Target, a TPM domain-containing protein from Phyllobacteriaceae: MLTDDLITRIEAAVPALDGRAKEAADLAELVRRKALPQAAVTVFVLPLGLRPRSEGDAAAGAFTQMLDETVGVLLVVRAAGDASGSRALPRIGELVDALIAAIAGWGPDGAIGVFRVARGQLLSAEAGAVMYQLDFSIQRQVRNLA

Starting design, a 93-residue minibinder: DDDDDIRVTKQKDDGVILRLDGADEDRTVIVQFYVVDKDGEELVDEKTVTAEPDKDTTVPYPDDYKNELFKITVIDADDGEELIVFFAMYRDR

Here is the predicted structure of the unmutated complex.
């Protein structure tokens, strides 16, 4: 699965995040328990869906369509006692740069393309955490023979 | 730049703030809320929101779903184009 590949890449390529990449279901469970991640820094890898790059093309008895698959990387930094975010924000910047360096231009084995940065946004969160959502997109091909 | 831009400016414990930048007129979007769990996601609410140029618009989370993780999609009400997709958390105080 693409999210598993991305978790593996993040943990291998960003030492500060080794053992700290989790899935969307893990975040959902924490929210239901009214909890934050225990670690000072955690990332959650979130599937954001498929979008067509084109309407497709039918030629020579085949249909081909290029798609973008988008995956979000939600970076969570604990900010207890840091109401202004003055300690958490520089840490977020360093990790965002490291995530971009690790992922942009890389693709898992068997992929036809590589990830590119699609979007990055600082999200303000209450209750002692600061969050940044960083989205990456990769090409995918659909090909169906007529 | 000849396209307007709608973005999330803030995630609060009980809702999100959207902002429409660079537009000459209001833009109407549909905000869809999917609850996320280990088995996938389920659409639980949908709100039609009109965003005014260069102003913040508050979109509350559905009241019945406190302490849930949402996947939120913002789509253009006129053509169904998906404009933003993001995750947000309803945190009960």
């Amino acid at each position: 699965m693409l999210t598993d590949d991305l978790i593996t890449r993040i943990e291998a390529a960003v030492p500060a995040l080794d053992g700290r990449a989790k899935e969307a279901a893990d975040l959902a469970e924490l929210v239901r328990r009214k909890a934050l991640p225990q670690a000072a820094v955690t990332v959650f890898v979130l599937p954001l869906g498929l979008r067509p790059r084109s309407e497709g093309d039918a030629a020579a008895g085949a249909f081909t369509q290029m798609l973008d698959e988008t995956v979000g990387v939600l970076l969570v930094v604990r900010a207890a006692g840091d109401a202004s975010g003055s300690r958490a924000l520089p840490r977020i910047g360093e990790l965002v740069d490291a995530l971009i360096a690790a992922i942009a231009g890389w693709g898992p084995d068997g992929a036809i393309g590589v990830f590119r940065v699609a979007r990055g946004q600082l999200l303000s969160a209450e209750a002692g955490a600061v969050m940044y959502q960083l989205d990456f997109s990769i090409q995918r091909q659909v090909r169906n023979l007529a | 730049d000849d396209d307007d831009d709608i973005r999330v400016t803030k995630q609060k414990d009980d809702g999100v703030i959207l902002r429409l930048d660079g537009a000459d007129e209001d833009r109407t979007v549909i905000v869809q809320f999917y609850v996320v769990d280990k088995d996938g996601e389920e659409l639980v609410d949908e709100k039609t929101v009109t965003a005014e140029p260069d102003k913040d618009t508050t979109v509350p989370y559905p009241d019945d779903y406190k302490n849930e993780l949402f996947k939120i999609t913002v789509i253009d009400a006129d053509d169904g184009e998906e404009l933003i997709v993001f995750f947000a958390m309803y945190r009960d105080r």

All structures and binding outcomes here are computed predictions, with no experimental measurement behind them.

## Step 1

Asp13Ala with Phe87Ala probably impairs binding severely, by the prediction. In the starting design, the binder's loop residue Asp13 sits near the like-charged target Glu126, while its strand residue Phe87 rests against target Leu46 and Leu48. The alanines remove both a possible repulsion and a hydrophobic contact. The variant cannot be placed reliably on the target, and neither substitution can be singled out as the cause. The starting design remains the reference.

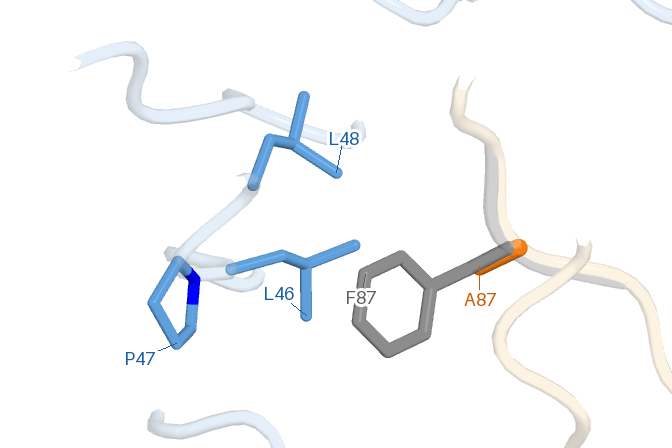
Phe87Ala near target Leu46, Pro47 and Leu48, with the variant laid onto the earlier pose, the old side chain in gray, the new one in orange and target residues in blue. In every panel, a dashed line is a polar contact in that particular model; some don't hold up in repeat predictions, and the text doesn't count them.

## Step 2

Gln11Asn vs. the reference: predicted to be much weaker. Gln11, in the binder's first strand, lies against target Leu123. Asparagine keeps the amide but is one methylene shorter, so it may fail to reach the leucine. With no dependable pose for the variant, that remains an inference. Gln11 stays.

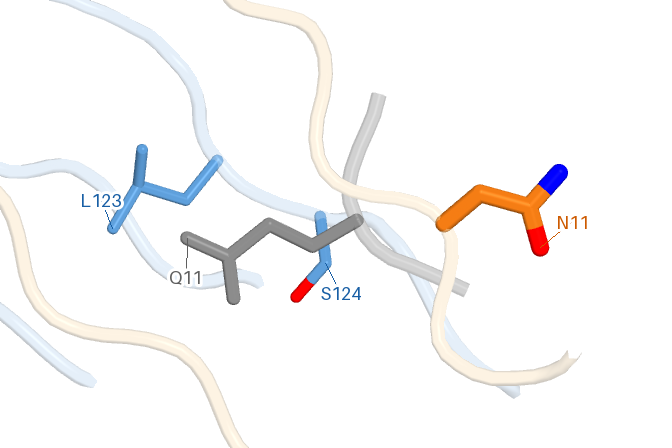
Gln11Asn beside target Leu123 and Ser124.

## Step 3

For binding to the target, Lys38Gly with Leu69Val is predicted to be strongly detrimental. The binder's loop residue Lys38 only grazes target Ala25, whereas its strand residue Leu69 covers Leu27 and Ala28 on a target helix. Valine has less reach across that hydrophobic surface, and glycine may loosen the loop. Either could explain why the variant finds no convincing placement, and both are dropped.

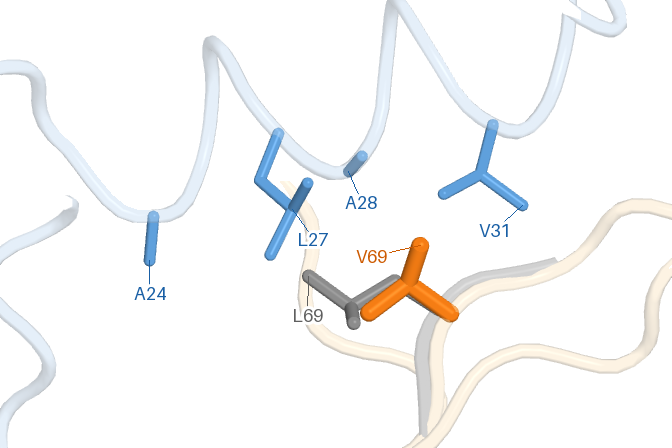
Leu69Val near target Ala24, Leu27, Ala28 and Val31, with the variant laid onto the earlier pose.

## Step 4

Taken on its own, Lys10Phe appears to disfavor predicted binding heavily. Lys10, in the binder's first strand, makes no lasting contact with the target, yet an aromatic ring in its place leaves the binding mode uncertain. The contacts do not explain this result. The reference is unchanged.

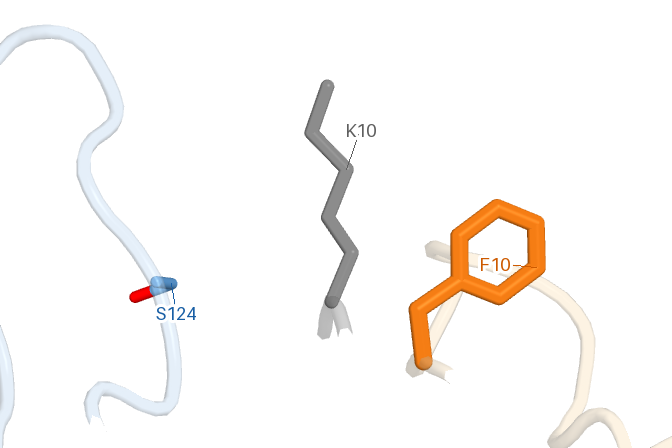
Lys10Phe with target Ser124.

## Step 5

All told, the Ile84Asn variant is predicted to bind the target more strongly. Ile84, in the binder's seventh strand, has no consistent partner on the target. Asparagine hydrogen-bonds to target Arg119 and Gln121 and also lies against the arginine. An amide can both donate and accept hydrogen bonds, which suits these polar neighbors better than a hydrocarbon does.

Elsewhere, binder Asp5 gains a salt bridge to target Arg119, and binder Val85 and Phe87 gain backbone hydrogen bonds with target Gln133. The substitution seems to help seat the whole strand. This variant becomes the reference.

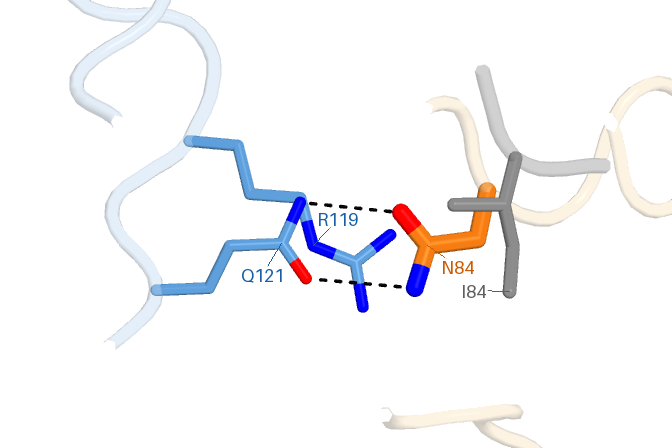
Ile84Asn beside target Arg119 and Gln121.

## Step 6

Val85Ser with Phe87Ala — predicted call: better. In the reference, binder Val85 touches target Leu48 and makes backbone hydrogen bonds with target Gln121 and Gln133. Serine keeps only the Gln133 bond. At binder position 87, alanine gives up the ring's contacts with target Leu46 and Leu48, meets target Leu74 instead and retains its backbone bond with Gln133.

Binder Lys71 now reaches target Leu48, and binder Val36 reaches target Ala24. Smaller side chains may let the binder's sheet settle closer, although their separate effects are unknown. Phe87Ala also appears in step 1, with a different partner and without Asn84, so its effect may depend on context. Both substitutions are carried forward.

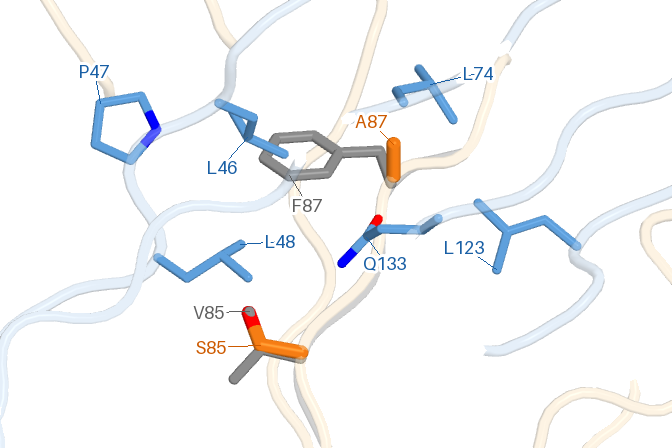
Phe87Ala and Val85Ser among target Leu46, Pro47, Leu48, Leu74, Leu123 and Gln133.

## Step 7

Lys38Trp with Ser85Ile is expected to impair binding greatly. Binder Lys38 has only a glancing contact with target Ala25, and binder Ser85 makes a backbone hydrogen bond with target Gln133. No trustworthy pose emerges for the variant. Isoleucine may crowd the strand, but Lys38 is also replaced in step 3, with a similar outcome, so losing the lysine could matter too. Neither substitution is kept.

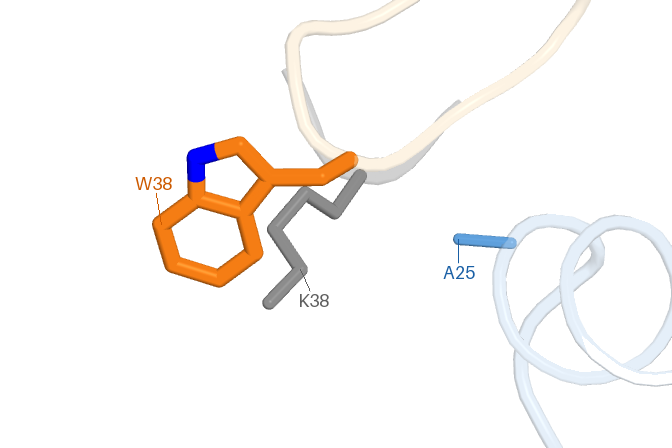
Lys38Trp near target Ala25, with the variant laid onto the earlier pose.

## Step 8

Glu41Gln with Asp92Ser vs. the reference: stronger in the prediction. Glu41, in the binder's fourth strand, just brushes target Leu46 and Pro47. Glutamine hydrogen-bonds to the backbone of Pro47, plausibly because its amide can donate to a carbonyl where a carboxylate cannot. Binder Val36 also gains contact with target Leu46.

Near the binder's C terminus, Asp92 forms a salt bridge with target Lys34 in the starting design, but by now it only grazes that lysine, as does the serine. The visible gain lies at position 41, though no variant separates the two substitutions. Both enter the reference.

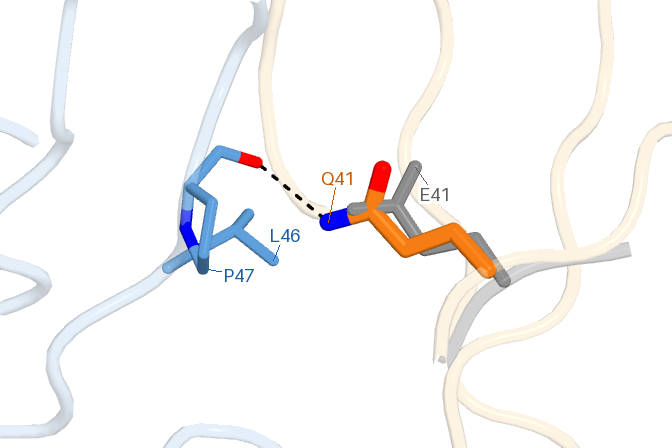
Glu41Gln beside target Leu46 and Pro47.

## Step 9

For binding to the target, Glu82Ser with Met89Leu is predicted to be roughly neutral. Serine removes the salt bridge between the binder's loop residue Glu82 and target Arg51. At the binder's strand position 89, leucine keeps methionine's contacts with target Val31 and Met131 but loses target Leu27.

Binder Asn67 loses its backbone pairing with target Arg32, while binder Glu68 gains contact with that arginine. The hydrogen bond from binder Asn84 to target Arg119 also goes. The Arg51 salt bridge thus seems dispensable in this combination, and leucine an adequate hydrophobic stand-in. The reference stays as it is.

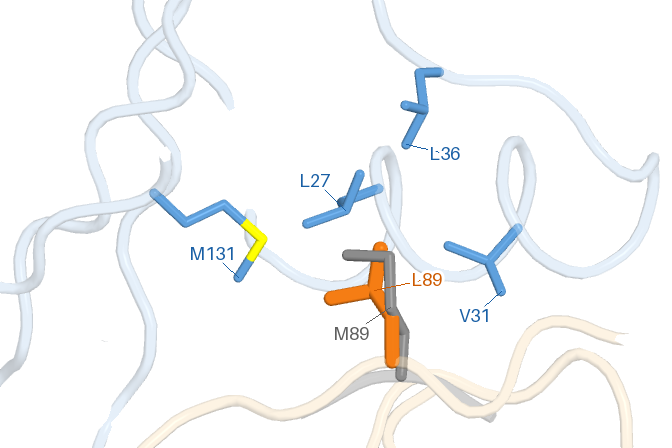
Met89Leu among target Leu27, Val31, Leu36 and Met131.

## Step 10

Taken together, Lys71Leu and Phe86Asn appear to disfavor predicted binding. Lys71, in the binder's sixth strand, lies across target Leu46 and Leu48, presumably using its long aliphatic stem. Leucine touches target Pro47 instead. Binder Phe86 rests on target Leu123, and asparagine trades that contact for a hydrogen bond to target Gln133.

The binder shifts position. Its Ser85 gains a hydrogen bond to the target's Leu48 backbone, but its Asp5 and Ile6 release target Arg119 and its Val36 leaves target Leu46. The new contacts apparently fail to make up for the old ones, and the pair is dropped.

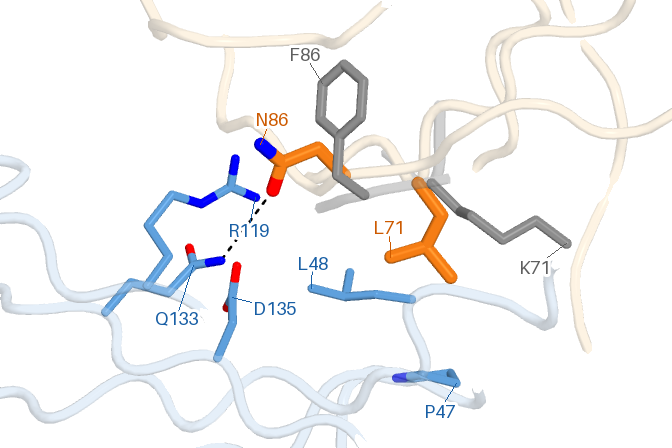
Phe86Asn and Lys71Leu near target Pro47, Leu48, Arg119, Gln133 and Asp135, with the old binder laid onto the new pose.

## Step 11

All told, the Tyr90Asn variant is predicted to bind the target about as well as the reference. Both side chains, in the binder's seventh strand, make only marginal contact with target Val31, so the ring seems to contribute little. Binder Asn84 again loses its hydrogen bond to target Arg119 without evident cost, suggesting that its benefit does not rest on that bond alone. Tyr90 stays.

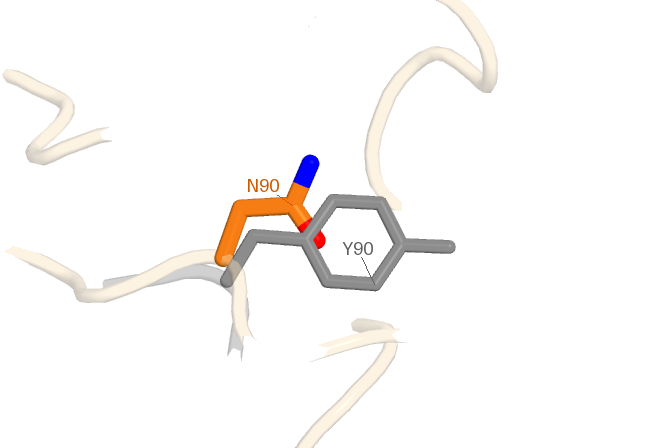
Tyr90Asn, with no target residue close enough to be drawn.

## Step 12

Val36Met with Phe86Val — computed call: worse. At the binder's strand position 36, methionine keeps valine's contacts with target Ala24 and Leu46 and its backbone hydrogen bond with target Arg32. Valine at binder position 86 still touches target Leu123.

The losses lie around target Arg119, which gives up its backbone hydrogen bond with binder Ile6 and its close packing with binder Asn84. A bulkier residue at 36 or a smaller one at 86 may subtly alter how the sheet sits. The reference keeps Val36 and Phe86.

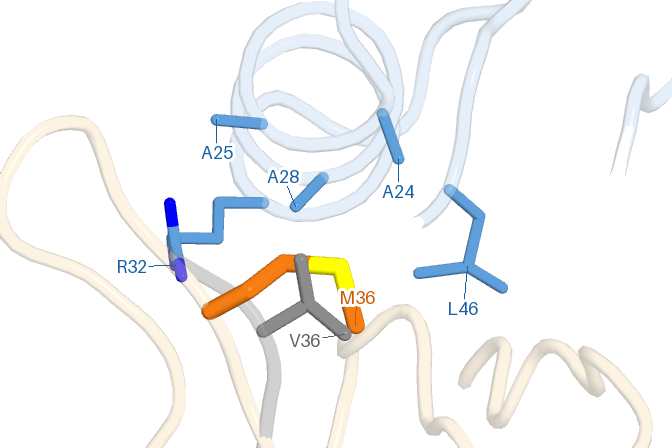
Val36Met among target Ala24, Ala25, Ala28, Arg32 and Leu46.

## Step 13

Ile6Leu with Ser85Pro probably impairs binding by a wide margin, according to the prediction. Binder Ile6 makes a backbone hydrogen bond with target Arg119, whereas leucine has no stable contact. At binder position 85, proline loses the backbone bond with target Gln133 and only skims target Leu48 and Arg51. Proline lacks a backbone NH and tends to distort strands, making it a plausible but unproven cause.

The binder moves, and its Asp5, Gln11 and Val36 lose target Arg119, Leu123 and Ala24, respectively. Neither substitution is carried forward.

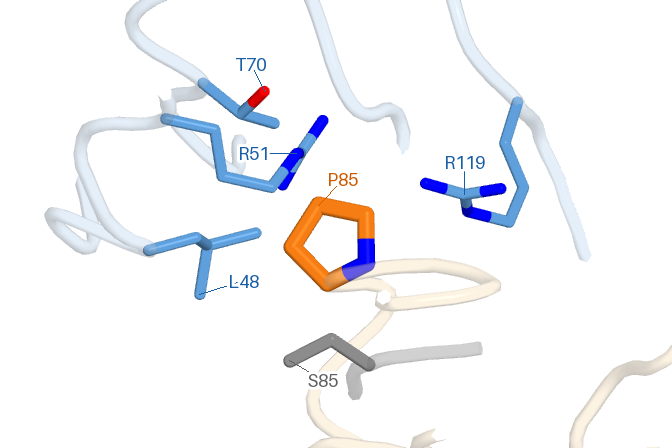
Ser85Pro near target Leu48, Arg51, Thr70 and Arg119.

## Step 14

Asp5Glu vs. the reference: predicted to be about equivalent. Asp5, in the binder's first strand, forms a salt bridge with target Arg119. The longer glutamate keeps the charge but makes only slight contact. This particular ion pair seems to add little, perhaps because water competes for it. Asp5 is retained.

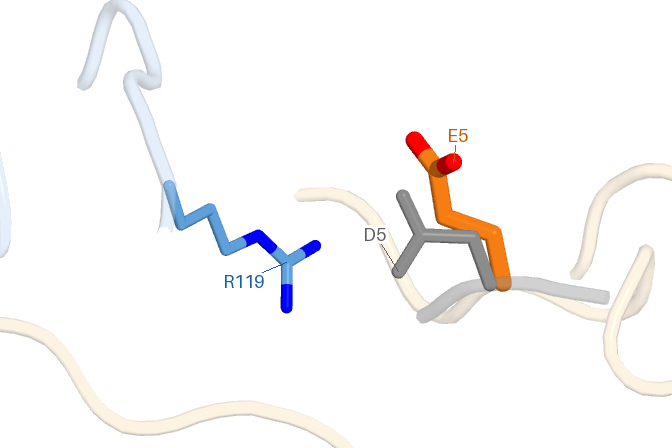
Asp5Glu beside target Arg119.

## Step 15

For binding to the target, Val36Glu is predicted to be highly detrimental. Binder Val36 sits against target Ala24 and Leu46. Glutamate keeps the Ala24 contact and the backbone hydrogen bond with target Arg32, but loses Leu46. A carboxylate is costly to strip of water, which likely makes it a poor match for this nonpolar patch.

Binder Leu69 also loses target Ala24, and binder Asp5 and Ile6 both let go of target Arg119. Binder Glu68 gains contact with target Arg32, as it does in steps 9, 10 and 12, none of which is an improvement. Val36 stays.

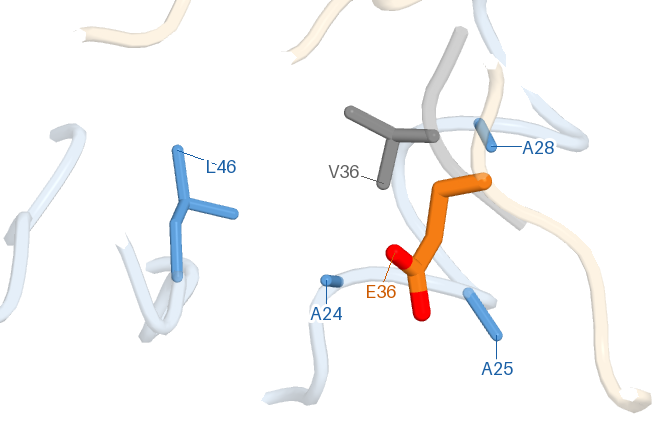
Val36Glu among target Ala24, Ala25, Ala28 and Leu46.

## Step 16

In combination, Asn84Trp and Phe86Asn appear to disfavor predicted binding strongly. Tryptophan replaces the small binder amide that hydrogen-bonds to target Arg119 and Gln121, and asparagine replaces the binder ring that covers target Leu123. The variant has no reliable pose. Phe86Asn still allows one in step 10, which casts suspicion on the bulky tryptophan without isolating it. The reference is unchanged.

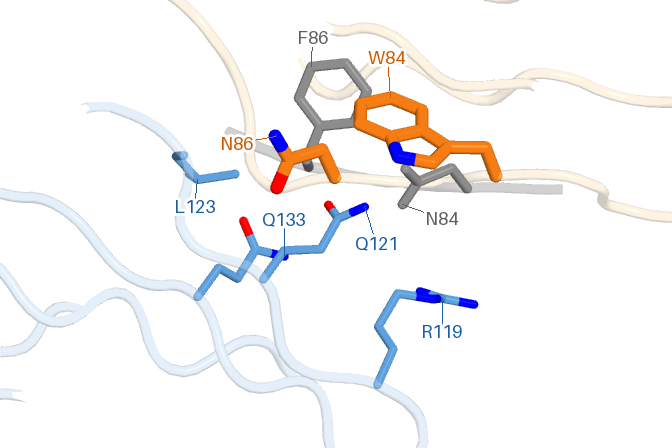
Phe86Asn and Asn84Trp near target Arg119, Gln121, Leu123 and Gln133.

## The final design and what the target wants

The best design is the variant from step 8, carrying Glu41Gln, Ile84Asn, Val85Ser, Phe87Ala and Asp92Ser. It is predicted to bind far better than the starting design, and its interface is modelled with confidence.

Final sequence: DDDDDIRVTKQKDDGVILRLDGADEDRTVIVQFYVVDKDGQELVDEKTVTAEPDKDTTVPYPDDYKNELFKITVIDADDGEELNSFAAMYRSR

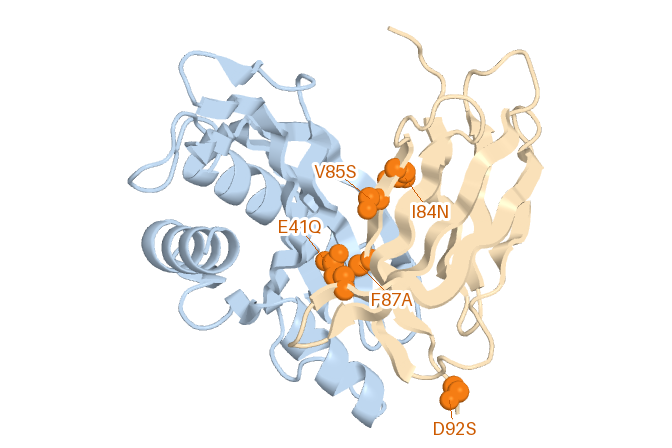
The whole final complex, with the target in pale blue, the binder in pale orange and the side chains that differ from the start as orange spheres.

The predictions favor a binder strand at positions 83 to 87 whose backbone can hydrogen-bond with target Arg119 and Gln133. Along it, they favor a small amide at 84 facing target Arg119 and Gln121, and the small pair Ser85 and Ala87. Phe86 and Gln11 cover target Leu123. Shortening Gln11 is very costly, and every variant replacing Phe86 fares worse, though always with a second substitution.

Against the target's helix and nearby leucines, the predictions favor nonpolar contact from binder Val36 at Ala24 and Leu46, binder Leu69 at Ala24, Leu27 and Ala28, and methionine or leucine at binder position 89 near Val31 and Met131. The favored design also lays binder Lys71 across target Leu46 and Leu48 and offers the amide of binder Gln41 to the target's Pro47 backbone. The salt bridges from binder Asp5 and Glu82 and the ring of binder Tyr90 appear less important.

The clearest things to avoid in the binder are a negative charge at 36, asparagine at 11 and, for reasons the contacts do not reveal, phenylalanine at 10. On evidence from paired substitutions only, the predictions also argue against tryptophan at 84, isoleucine or proline at 85, shortening Leu69 and replacing Lys38.